# A minibinder for a bacterial toxin 24 domain

An arginine on a target loop, flanked by a histidine and another arginine, marks one edge of this site. Nearby strands offer hydrophobic side chains bordered by polar ones. The target is a bacterial toxin 24 domain-containing protein from Lactobacillaceae, possibly just one domain of it.

Target sequence: MKNKDYNYLHNLPKSTDKNHLFCAPFGKQTSFKGTGTLDPNENFRVVQNRKGHRRNNNLTYILFYKQNNIMIRIDINGQRHEGIETPHVHIFDETHNNGLEAIPLSKLPNYDTTDDVVQSLCEFLKYNNFNTKGLMISPSTA

Starting minibinder, 90 residues: NAEEEYEELAKNVIEWAENFYADAGFDDDDATDFLLDLASIYLDEVAKPGTELSEEEKEEAAQNFKQMLSQYGEIGEKLFDGILEQLEAN

Backbone model:
């Protein structure tokens, strides 16, 4: 997406549609819907992915804007990309070649690189300007 | 039961996709893992037991999945076509 559109959407205040989120079970994935707090026509989907197609202990986050727009992907545990080890980030703006470029997660200011499934989801939501006040995040019920 | 049947279907589709990339000689492991992640997200959306999507919503999901894969060029387009063939075969 264009840099202006990414910056607008990234910084847009957001809320999850539910105030109690359950993390994906080990080896599974789950998604959480969100909306713009000041613009309820702006819709988002956060995916927490713990599937390991070719590895165990995969932990990946993807933010979608509407149906088909990938904004950002963060790989905490996963494959190395072009000499960039995990954890790393793909930003789907023009500056990062529409997500084809990987950068170290340490380049994101104040991002906690934890691999805890609860805390890492909270960090991803905070980074993308979701309101986490009063939000409850629990591990899988299984 | 339906959940076990879905898990087997999803496993078979992803295994097919892994072999497709290996046979094509695609050596970008990070892109491969992401494309497999996108496939798993799509399968959960349209084929997992308990999905409440209408047939129109499933078709929209397929078009969105196709569009996301097409951003990766011909290899993404071929993956999309192959996944649909695997779903029809099962």
């Amino acid at each position: 997406m264009k840099n202006k559109d990414y910056n607008y959407l990234h910084n847009l205040p957001k809320s999850t549609d539910k105030n109690h989120l359950f993390c994906a079970p080990f080896g599974k994935q789950t998604s959480f819907k969100g909306t713009g707090t000041l613009d309820p026509n702006e819709n988002f989907r956060v995916v927490q992915n713990r599937k390991g197609h070719r590895r165990n202990n995969n932990l990946t986050y993807i933010l979608f804007y509407k149906q088909n727009n990938i904004m950002i992907r963060i790989d905490i545990n996963g494959q190395r990309h072009e000499g960039i080890e995990t954890p790393h980030v793909h930003i789907f703006d023009e500056t990062h070649n529409n997500g084809l470029e990987a950068i170290p997660l340490s380049k994101l200011p104040n991002y906690d690189t934890t691999d805890d499934v609860v805390q890492s989801l909270c960090e991803f939501l905070k980074y993308n300007n979701f309101n986490t006040k009063g939000l409850m995040i629990s591990p899988s019920t299984a | 039961n339906a959940e076990e049947e879905y898990e087997e279907l999803a496993k078979n589709v992803i295994e097919w996709a892994e072999n497709f990339y290996a046979d094509a000689g695609f050596d970008d492991d990070d892109a491969t893992d992401f494309l497999l992640d996108l496939a798993s997200i799509y399968l959960d959306e349209v084929a997992k037991p308990g999905t409440e999507l209408s047939e129109e919503e499933k078709e929209e999901a397929a078009q969105n999945f196709k569009q996301m894969l097409s951003q990766y060029g011909e290899i993404g387009e071929k993956l999309f076509d192959g996944i649909l063939e695997q779903l029809e075969a099962n």

All structures and binding outcomes here are predicted, not measured. Binder helix 2 makes most of the starting contacts, with help from helices 1 and 3. Each candidate is built on the best design so far, called the baseline, and compared with it.

## Helix 2 and its polar partners

Once D29H is introduced, the binder is predicted to hold the target about as before. Binder Asp29 forms a salt bridge with target Arg54. Histidine gives that up but still hydrogen-bonds to the arginine and rests against it, which may compensate. The starting design remains the baseline.

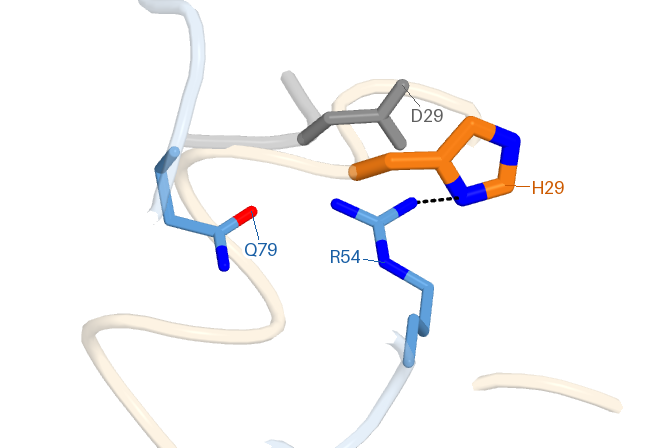
D29H beside target Arg54 and Gln79, with the old side chain gray, the new one orange and target residues blue. Only one of the repeated predictions is pictured each time, with dashes for its possible hydrogen bonds; the discussion ignores those that don't recur across predictions.

Next is E18K+D30N+E45Q+Q71L. Predicted verdict: an improved binder. On helix 1, Lys18 reaches the backbone of target His53. Binder Asn30 trades a salt bridge with target Arg73 for a hydrogen bond and removes a negative charge near target Asp75, possibly easing repulsion. Binder Gln45 loses the salt bridge to target Arg45 but lies against it and hydrogen-bonds to target Gln67 and Asn68. Binder Leu71 makes little contact. No single swap can be credited, and all four enter the baseline.

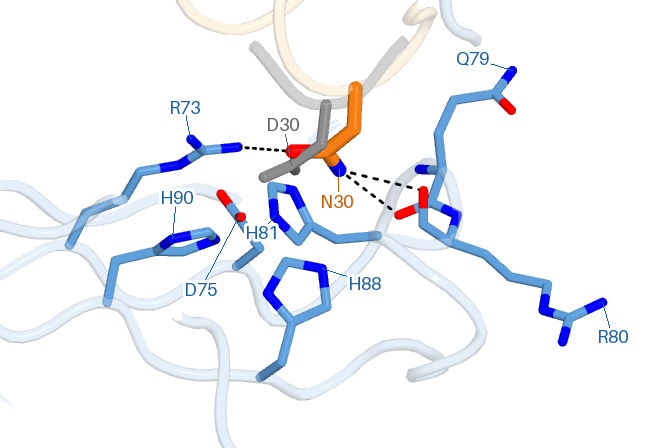
D30N among target Arg73, Asp75, His81 and His90.

What A10L+D37S+Q45E+N64E does to predicted binding is reduce it sharply. No reliable complex emerges, so only the old contacts offer clues. Binder Asp37 engages target Asn49, His53 and Arg55, while binder Gln45 and Asn64 meet target Gln67 and Asn68. Binder Ala10 has no consistent partner. Any of these swaps could contribute to the loss.

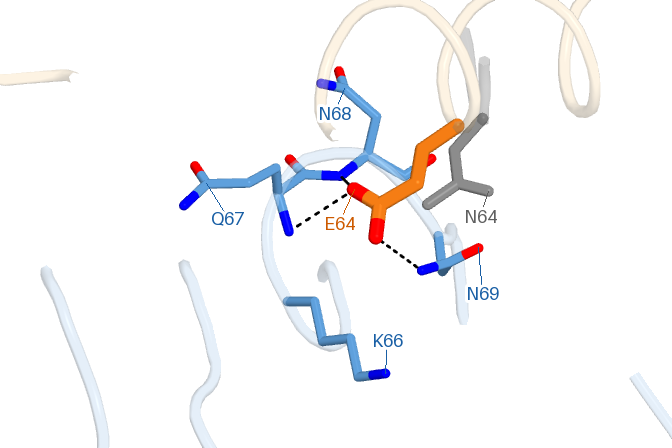
N64E near target Lys66, Gln67, Asn68 and Asn69.

K18E+D33E, applied to the baseline, yields a much looser binder in the model. Binder Glu18 loses the hold that lysine has on target His53. Binder Asp33 forms salt bridges with target Arg54 and Arg55, whereas the longer Glu33 bonds to the loop's backbone instead. Keeping the charge does not preserve the pairing, though either swap may be responsible.

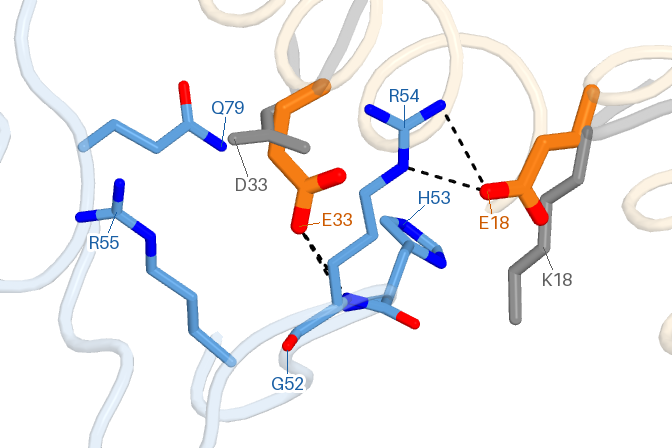
D33E and K18E around target His53, Arg54 and Arg55.

## Around target Gln67 and Asn68

With N64L in place, the binder is predicted to bind far more loosely. Asn64, on binder helix 3, hydrogen-bonds to the backbone of target Gln67 and touches target Asn68. The variant cannot be placed with confidence. A leucine side chain cannot hydrogen-bond, which suggests that this loop needs a polar partner here.

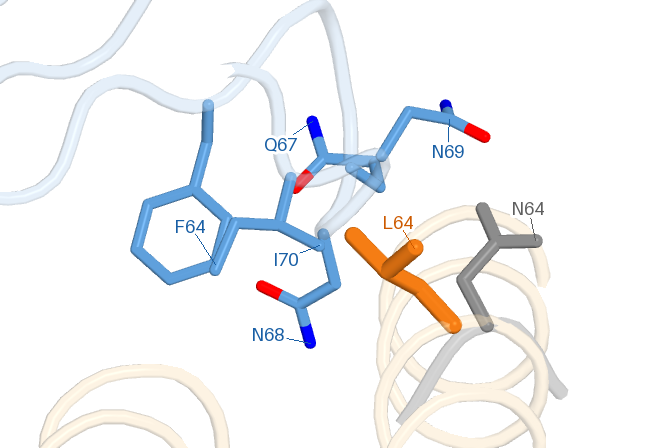
N64L laid onto the baseline pose, near target Phe64, Gln67, Asn68 and Ile70.

For E60H, the computed verdict is a severely impaired binder. Binder Glu60 rests against target Gln67, and the histidine variant has no dependable binding geometry. Losing a negative charge near target Lys66 might matter, but the modest original contact does not explain so large a drop.

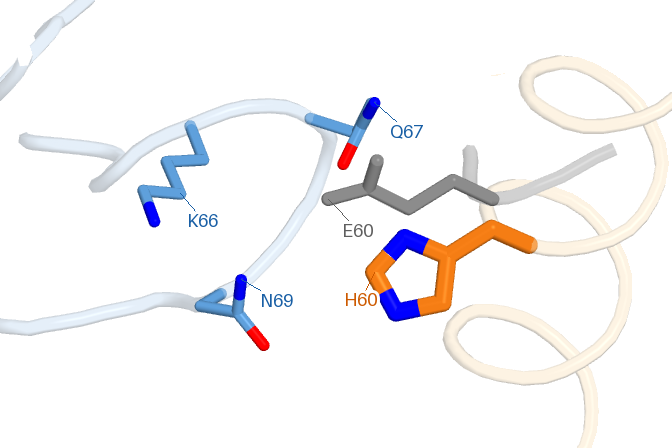
E60H beside target Lys66, Gln67 and Asn69.

The effect of K18F+E57Y+E60Y+F65L is a large fall in predicted binding. Aromatic rings replace binder Lys18, which bonds to the backbone of target His53, and the binder glutamates lying against target Gln67. Binder Phe65 only grazes target Asn68. The new complex is too uncertain to read, though position 60 is again involved.

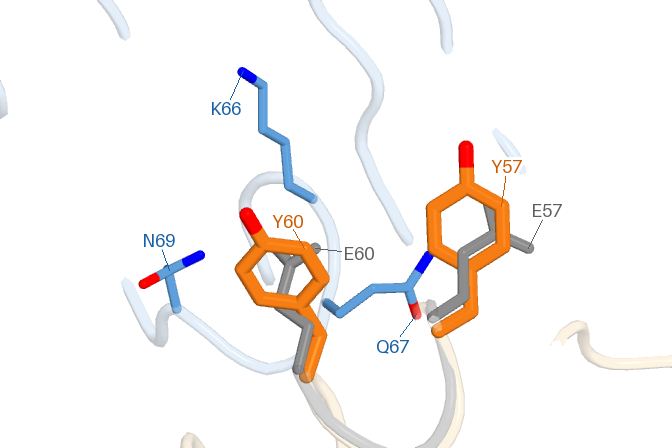
E57Y and E60Y laid onto the baseline pose, near target Lys66, Gln67 and Asn69.

T32I+Y42F+Q45D+E60V yields a much weaker predicted binder. Binder Asp45 forms a salt bridge with target Arg45 and still bonds to Asn68, but lacks glutamine's bond to target Gln67. Binder Ile32 and Val60 keep their predecessors' packing, and Phe42 has no steady partner. The backbone bond between binder Ala61 and target Asn68 also disappears, so a weaker grip on this loop is plausible.

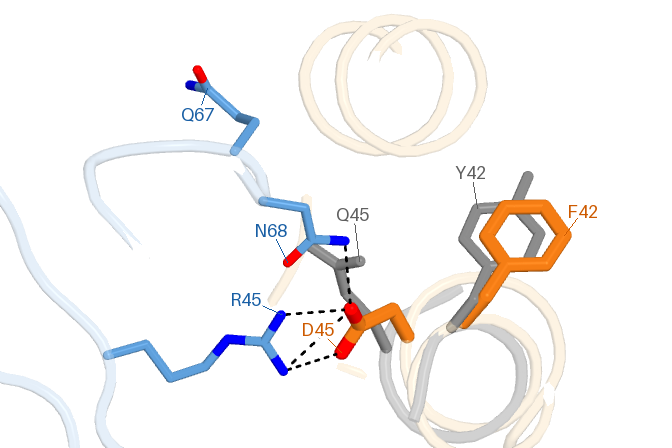
Q45D and Y42F with target Arg45, Gln67 and Asn68.

## The Arg54 loop and the central strands

Once T32I+L53M is introduced, the binder is predicted to bind more tightly. Binder Ile32 leans on target Arg54 as threonine does, perhaps offering more nonpolar surface to the arginine's carbon chain. Met53, in a binder loop, only brushes target Gln67, as leucine does. The contacts do not clearly explain the gain. Both swaps join the baseline.

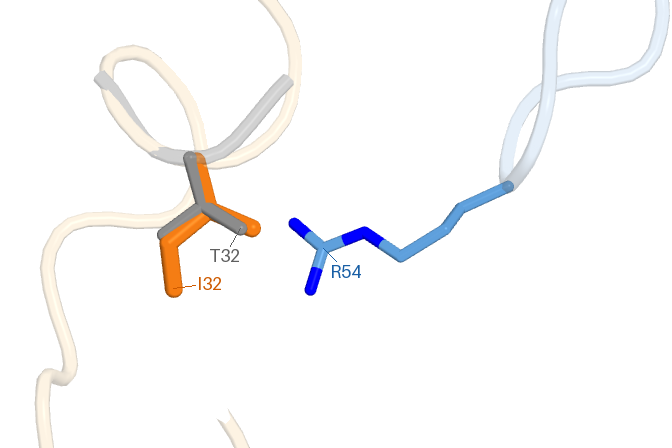
T32I beside target Arg54.

The next candidate is N30D+S40A+D44E+M68A. Predicted verdict: a greatly impaired binder. Binder Ala40 cannot make serine's side-chain bonds to target Gln29 and Lys51, and binder Glu44 loses aspartate's bond to that same glutamine. Binder Ala68 gives up most of methionine's packing against target Phe64, Asn68 and Ile70, while binder Asp30 leaves target His81. The damage may well be cumulative.

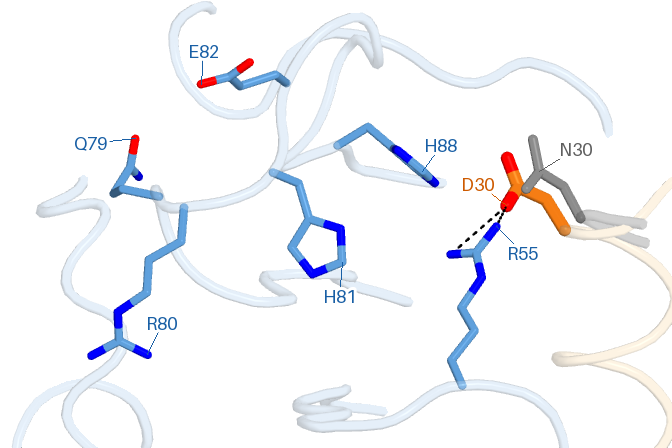
N30D near target Arg55, His81, Glu82 and His88.

What D29N+L38P+I41A+Q45Y does to modelled binding is cut it steeply, leaving no trustworthy arrangement. Proline probably disrupts binder helix 2, and alanine removes most of the Ile41 side chain that covers target Val47 and Phe64. The other swaps remove the charge paired with target Arg54 and the amide bonded to target Gln67 and Asn68.

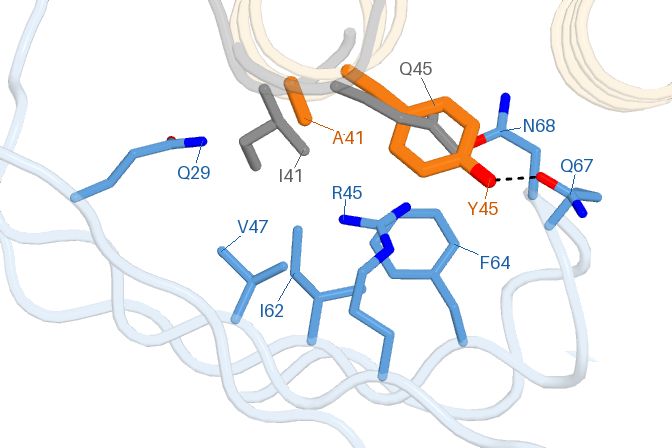
Q45Y and I41A with target Arg45, Val47, Phe64, Gln67 and Asn68.

D37W+S40D+I41S+E57N, applied to the baseline, yields far looser predicted binding. The new contacts cannot be assigned. Bulky tryptophan replaces binder Asp37, the partner of target Asn49 and Arg55, while binder Ser40 becomes charged and Ile41 becomes small and polar. These seem likelier causes than the swap at binder Glu57, which scarcely reaches target Gln67.

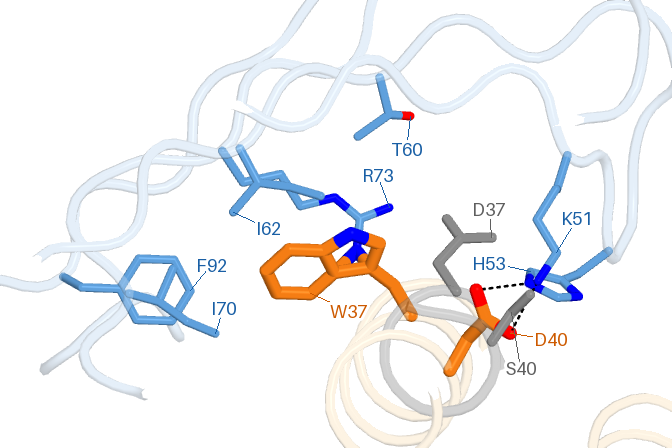
D37W and S40D with target Lys51, His53, Ile62 and Arg73.

With I41M+M68Q, the binder is expected to bind much more loosely. Binder Met41 keeps isoleucine's partners, target Val47 and Phe64, and adds Asn49 and Ile62. Binder Gln68 loses methionine's contact with target Phe64 and sits against target Ile70 and Phe92. Burying an amide or immobilizing a flexible methionine could outweigh the broader contact.

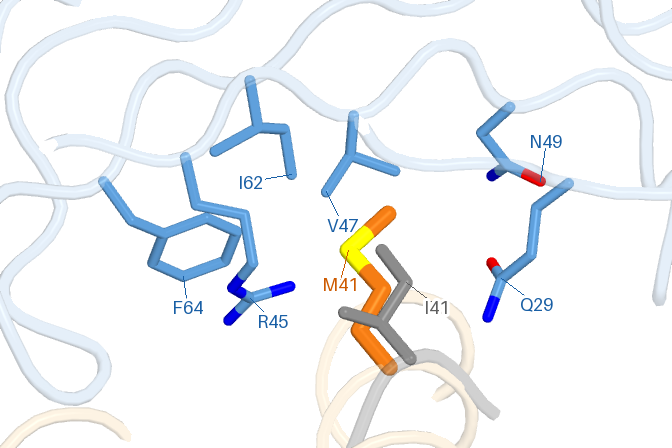
I41M among target Val47, Asn49, Ile62 and Phe64.

For L36K, the predicted verdict is a badly impaired binder. Binder Leu36 nestles against target His53 and Arg54, with a backbone hydrogen bond to the histidine. The lysine variant finds no convincing fit, plausibly because it brings a positive charge to an already basic loop.

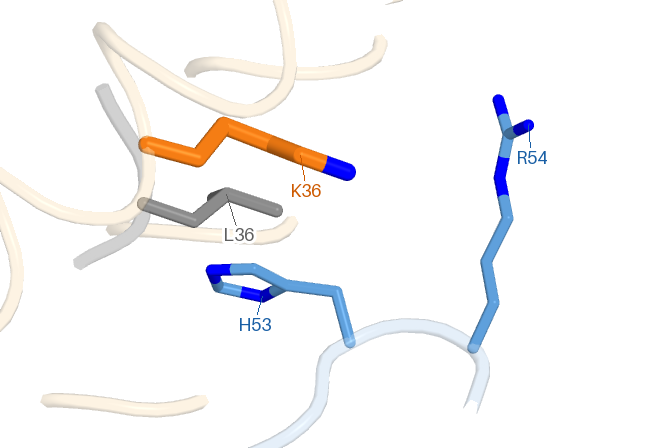
L36K beside target His53 and Arg54.

## Target Gln67 to Asn69 and nearby Arg45

What N64E does to predicted binding is improve it. Binder Glu64 keeps asparagine's bond to the backbone of target Gln67 and adds bonds to target Asn69 and the Asn68 backbone. Its longer reach and accepting oxygens seem to suit this turn. N64E enters the baseline. Its earlier failure alongside A10L+D37S+Q45E shows how a group can hide a useful swap.

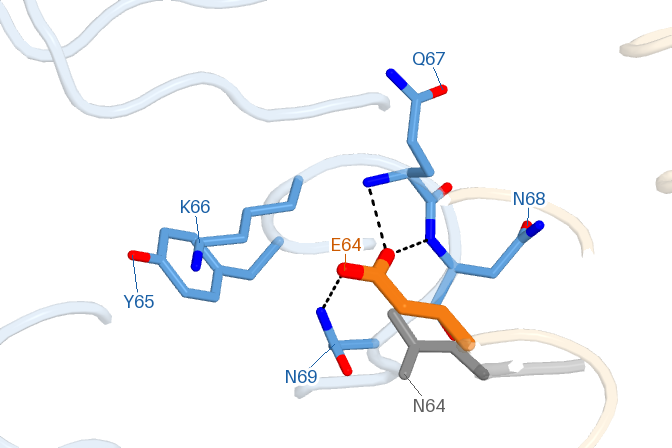
N64E with target Gln67, Asn68 and Asn69.

Q45E yields a much looser binder in the prediction. Binder Glu45 gains a salt bridge to target Arg45 and a hydrogen bond to target Ser31, but abandons target Gln67 and Asn68. Glutamine can both donate and accept hydrogen bonds, and its links to that loop appear more valuable than the charge pair.

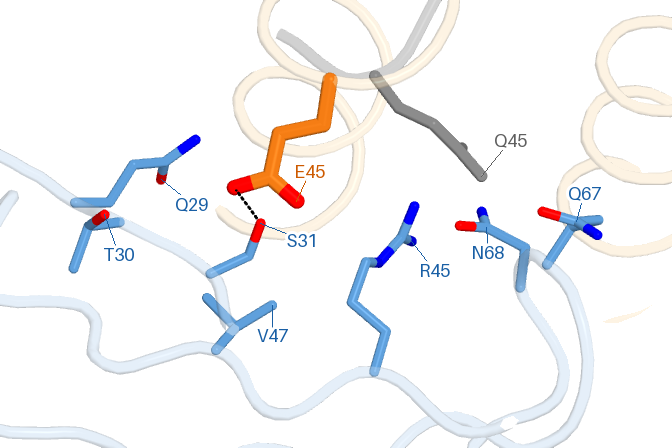
Q45E among target Ser31, Arg45, Gln67 and Asn68.

Once E64S is made, the binder is predicted to bind more loosely. Binder Ser64 still bonds to the backbone of target Asn68, but loses target Gln67 and Asn69. Serine is polar but probably too short to span the turn, and the baseline keeps Glu64.

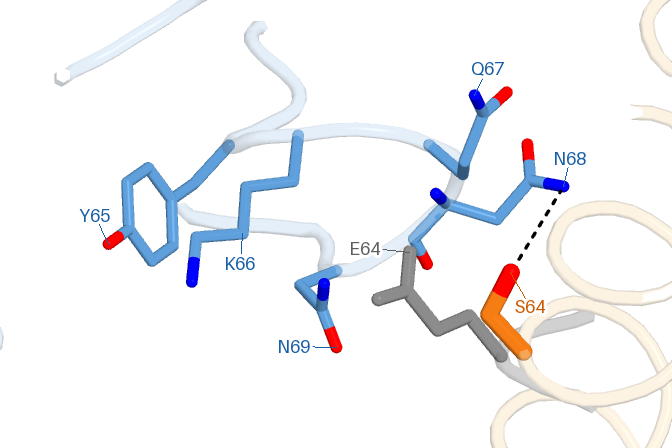
E64S with target Gln67, Asn68 and Asn69.

## The Phe92 patch and flanking loops

Next is F34Q+L36F+D44N+Y72R. Computed verdict: a heavily impaired binder, with no credible placement. Binder Phe34 lies against target Ile62, Ile70, Arg73 and Phe92, and binder Tyr72 against target Leu100. Glutamine and arginine likely suit those largely nonpolar surfaces poorly. The other swaps alter the partners of target His53, Arg54 and Gln29, so the cause stays unresolved.

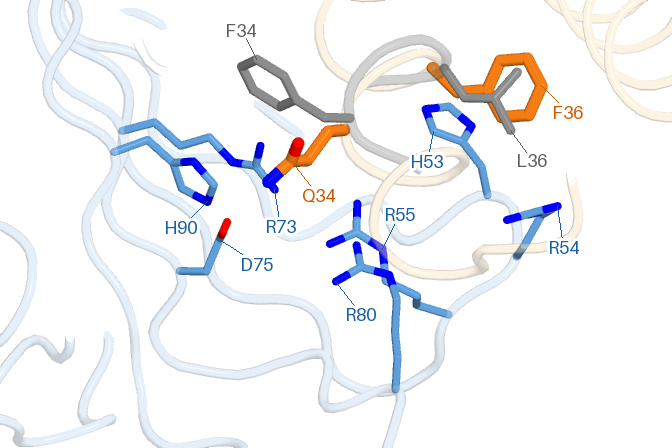
F34Q and L36F laid onto the baseline pose, near target His53, Arg54, Arg55 and Arg73.

The effect of D29A+I32T+A61L+L71A is a steep drop in predicted binding, and the bound geometry is uncertain. The alanines remove the side chains of binder Asp29, paired with target Arg54, and binder Leu71, now resting on target Phe92 and Asn98. Binder Leu61 may crowd target Gln67 and Asn68 where alanine fits closely, and I32T reverses an adopted swap.

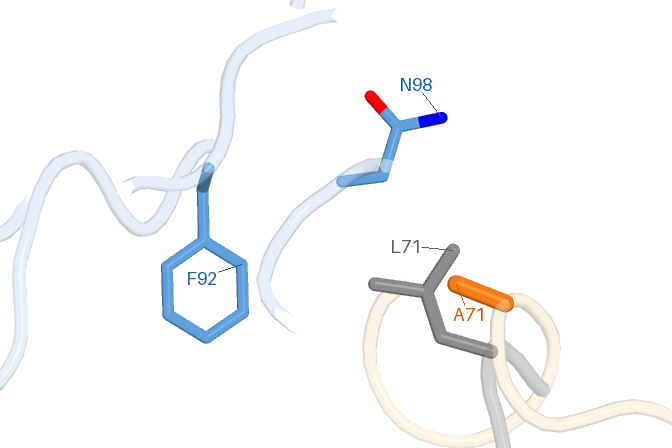
L71A beside target Phe92 and Asn98.

## The whole interface

The best design carries E18K+D30N+T32I+E45Q+L53M+N64E+Q71L. It is predicted to bind far better than the starting design, and its interface is modelled with confidence.

Final sequence: NAEEEYEELAKNVIEWAKNFYADAGFDDDNAIDFLLDLASIYLDQVAKPGTEMSEEEKEEAAQEFKQMLSLYGEIGEKLFDGILEQLEAN

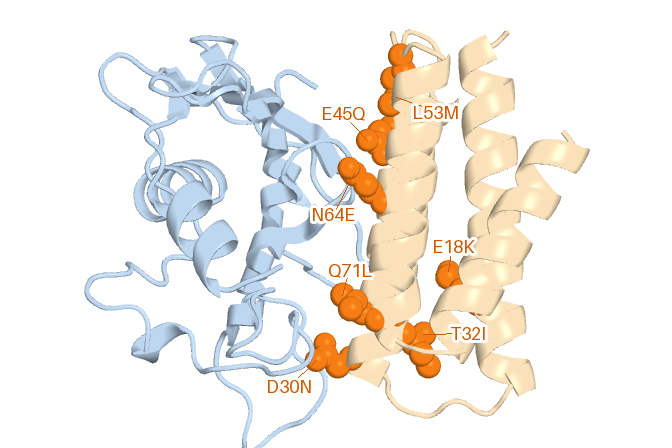
The final complex, with the target pale blue, the binder pale orange and side chains that differ from the start as orange spheres.

The predictions favor a hydrophobic center. Binder Phe34, Leu38, Ile41 and Met68 cover target Val47, Ile62, Phe64, Ile70 and Phe92, with binder Leu71 and Tyr72 at the edge. Small or polar replacements fare poorly, although all are tested within groups.

Toward the basic target loop, the favored binder has acidic Asp33 and Asp37, nonpolar Ile32 and Leu36, and Lys18 reaching the target backbone. Binder position 29 tolerates histidine. Neutral binder Asn30 meets target Arg73, and binder Ser40 and Asp44 bond to target Gln29.

The clearest single-swap evidence concerns target Gln67 to Asn69, where the predictions favor glutamine at binder position 45 and glutamate at 60 and 64. They argue against glutamate at binder position 45 despite its salt bridge, histidine at 60, leucine or serine at 64, and lysine at 36.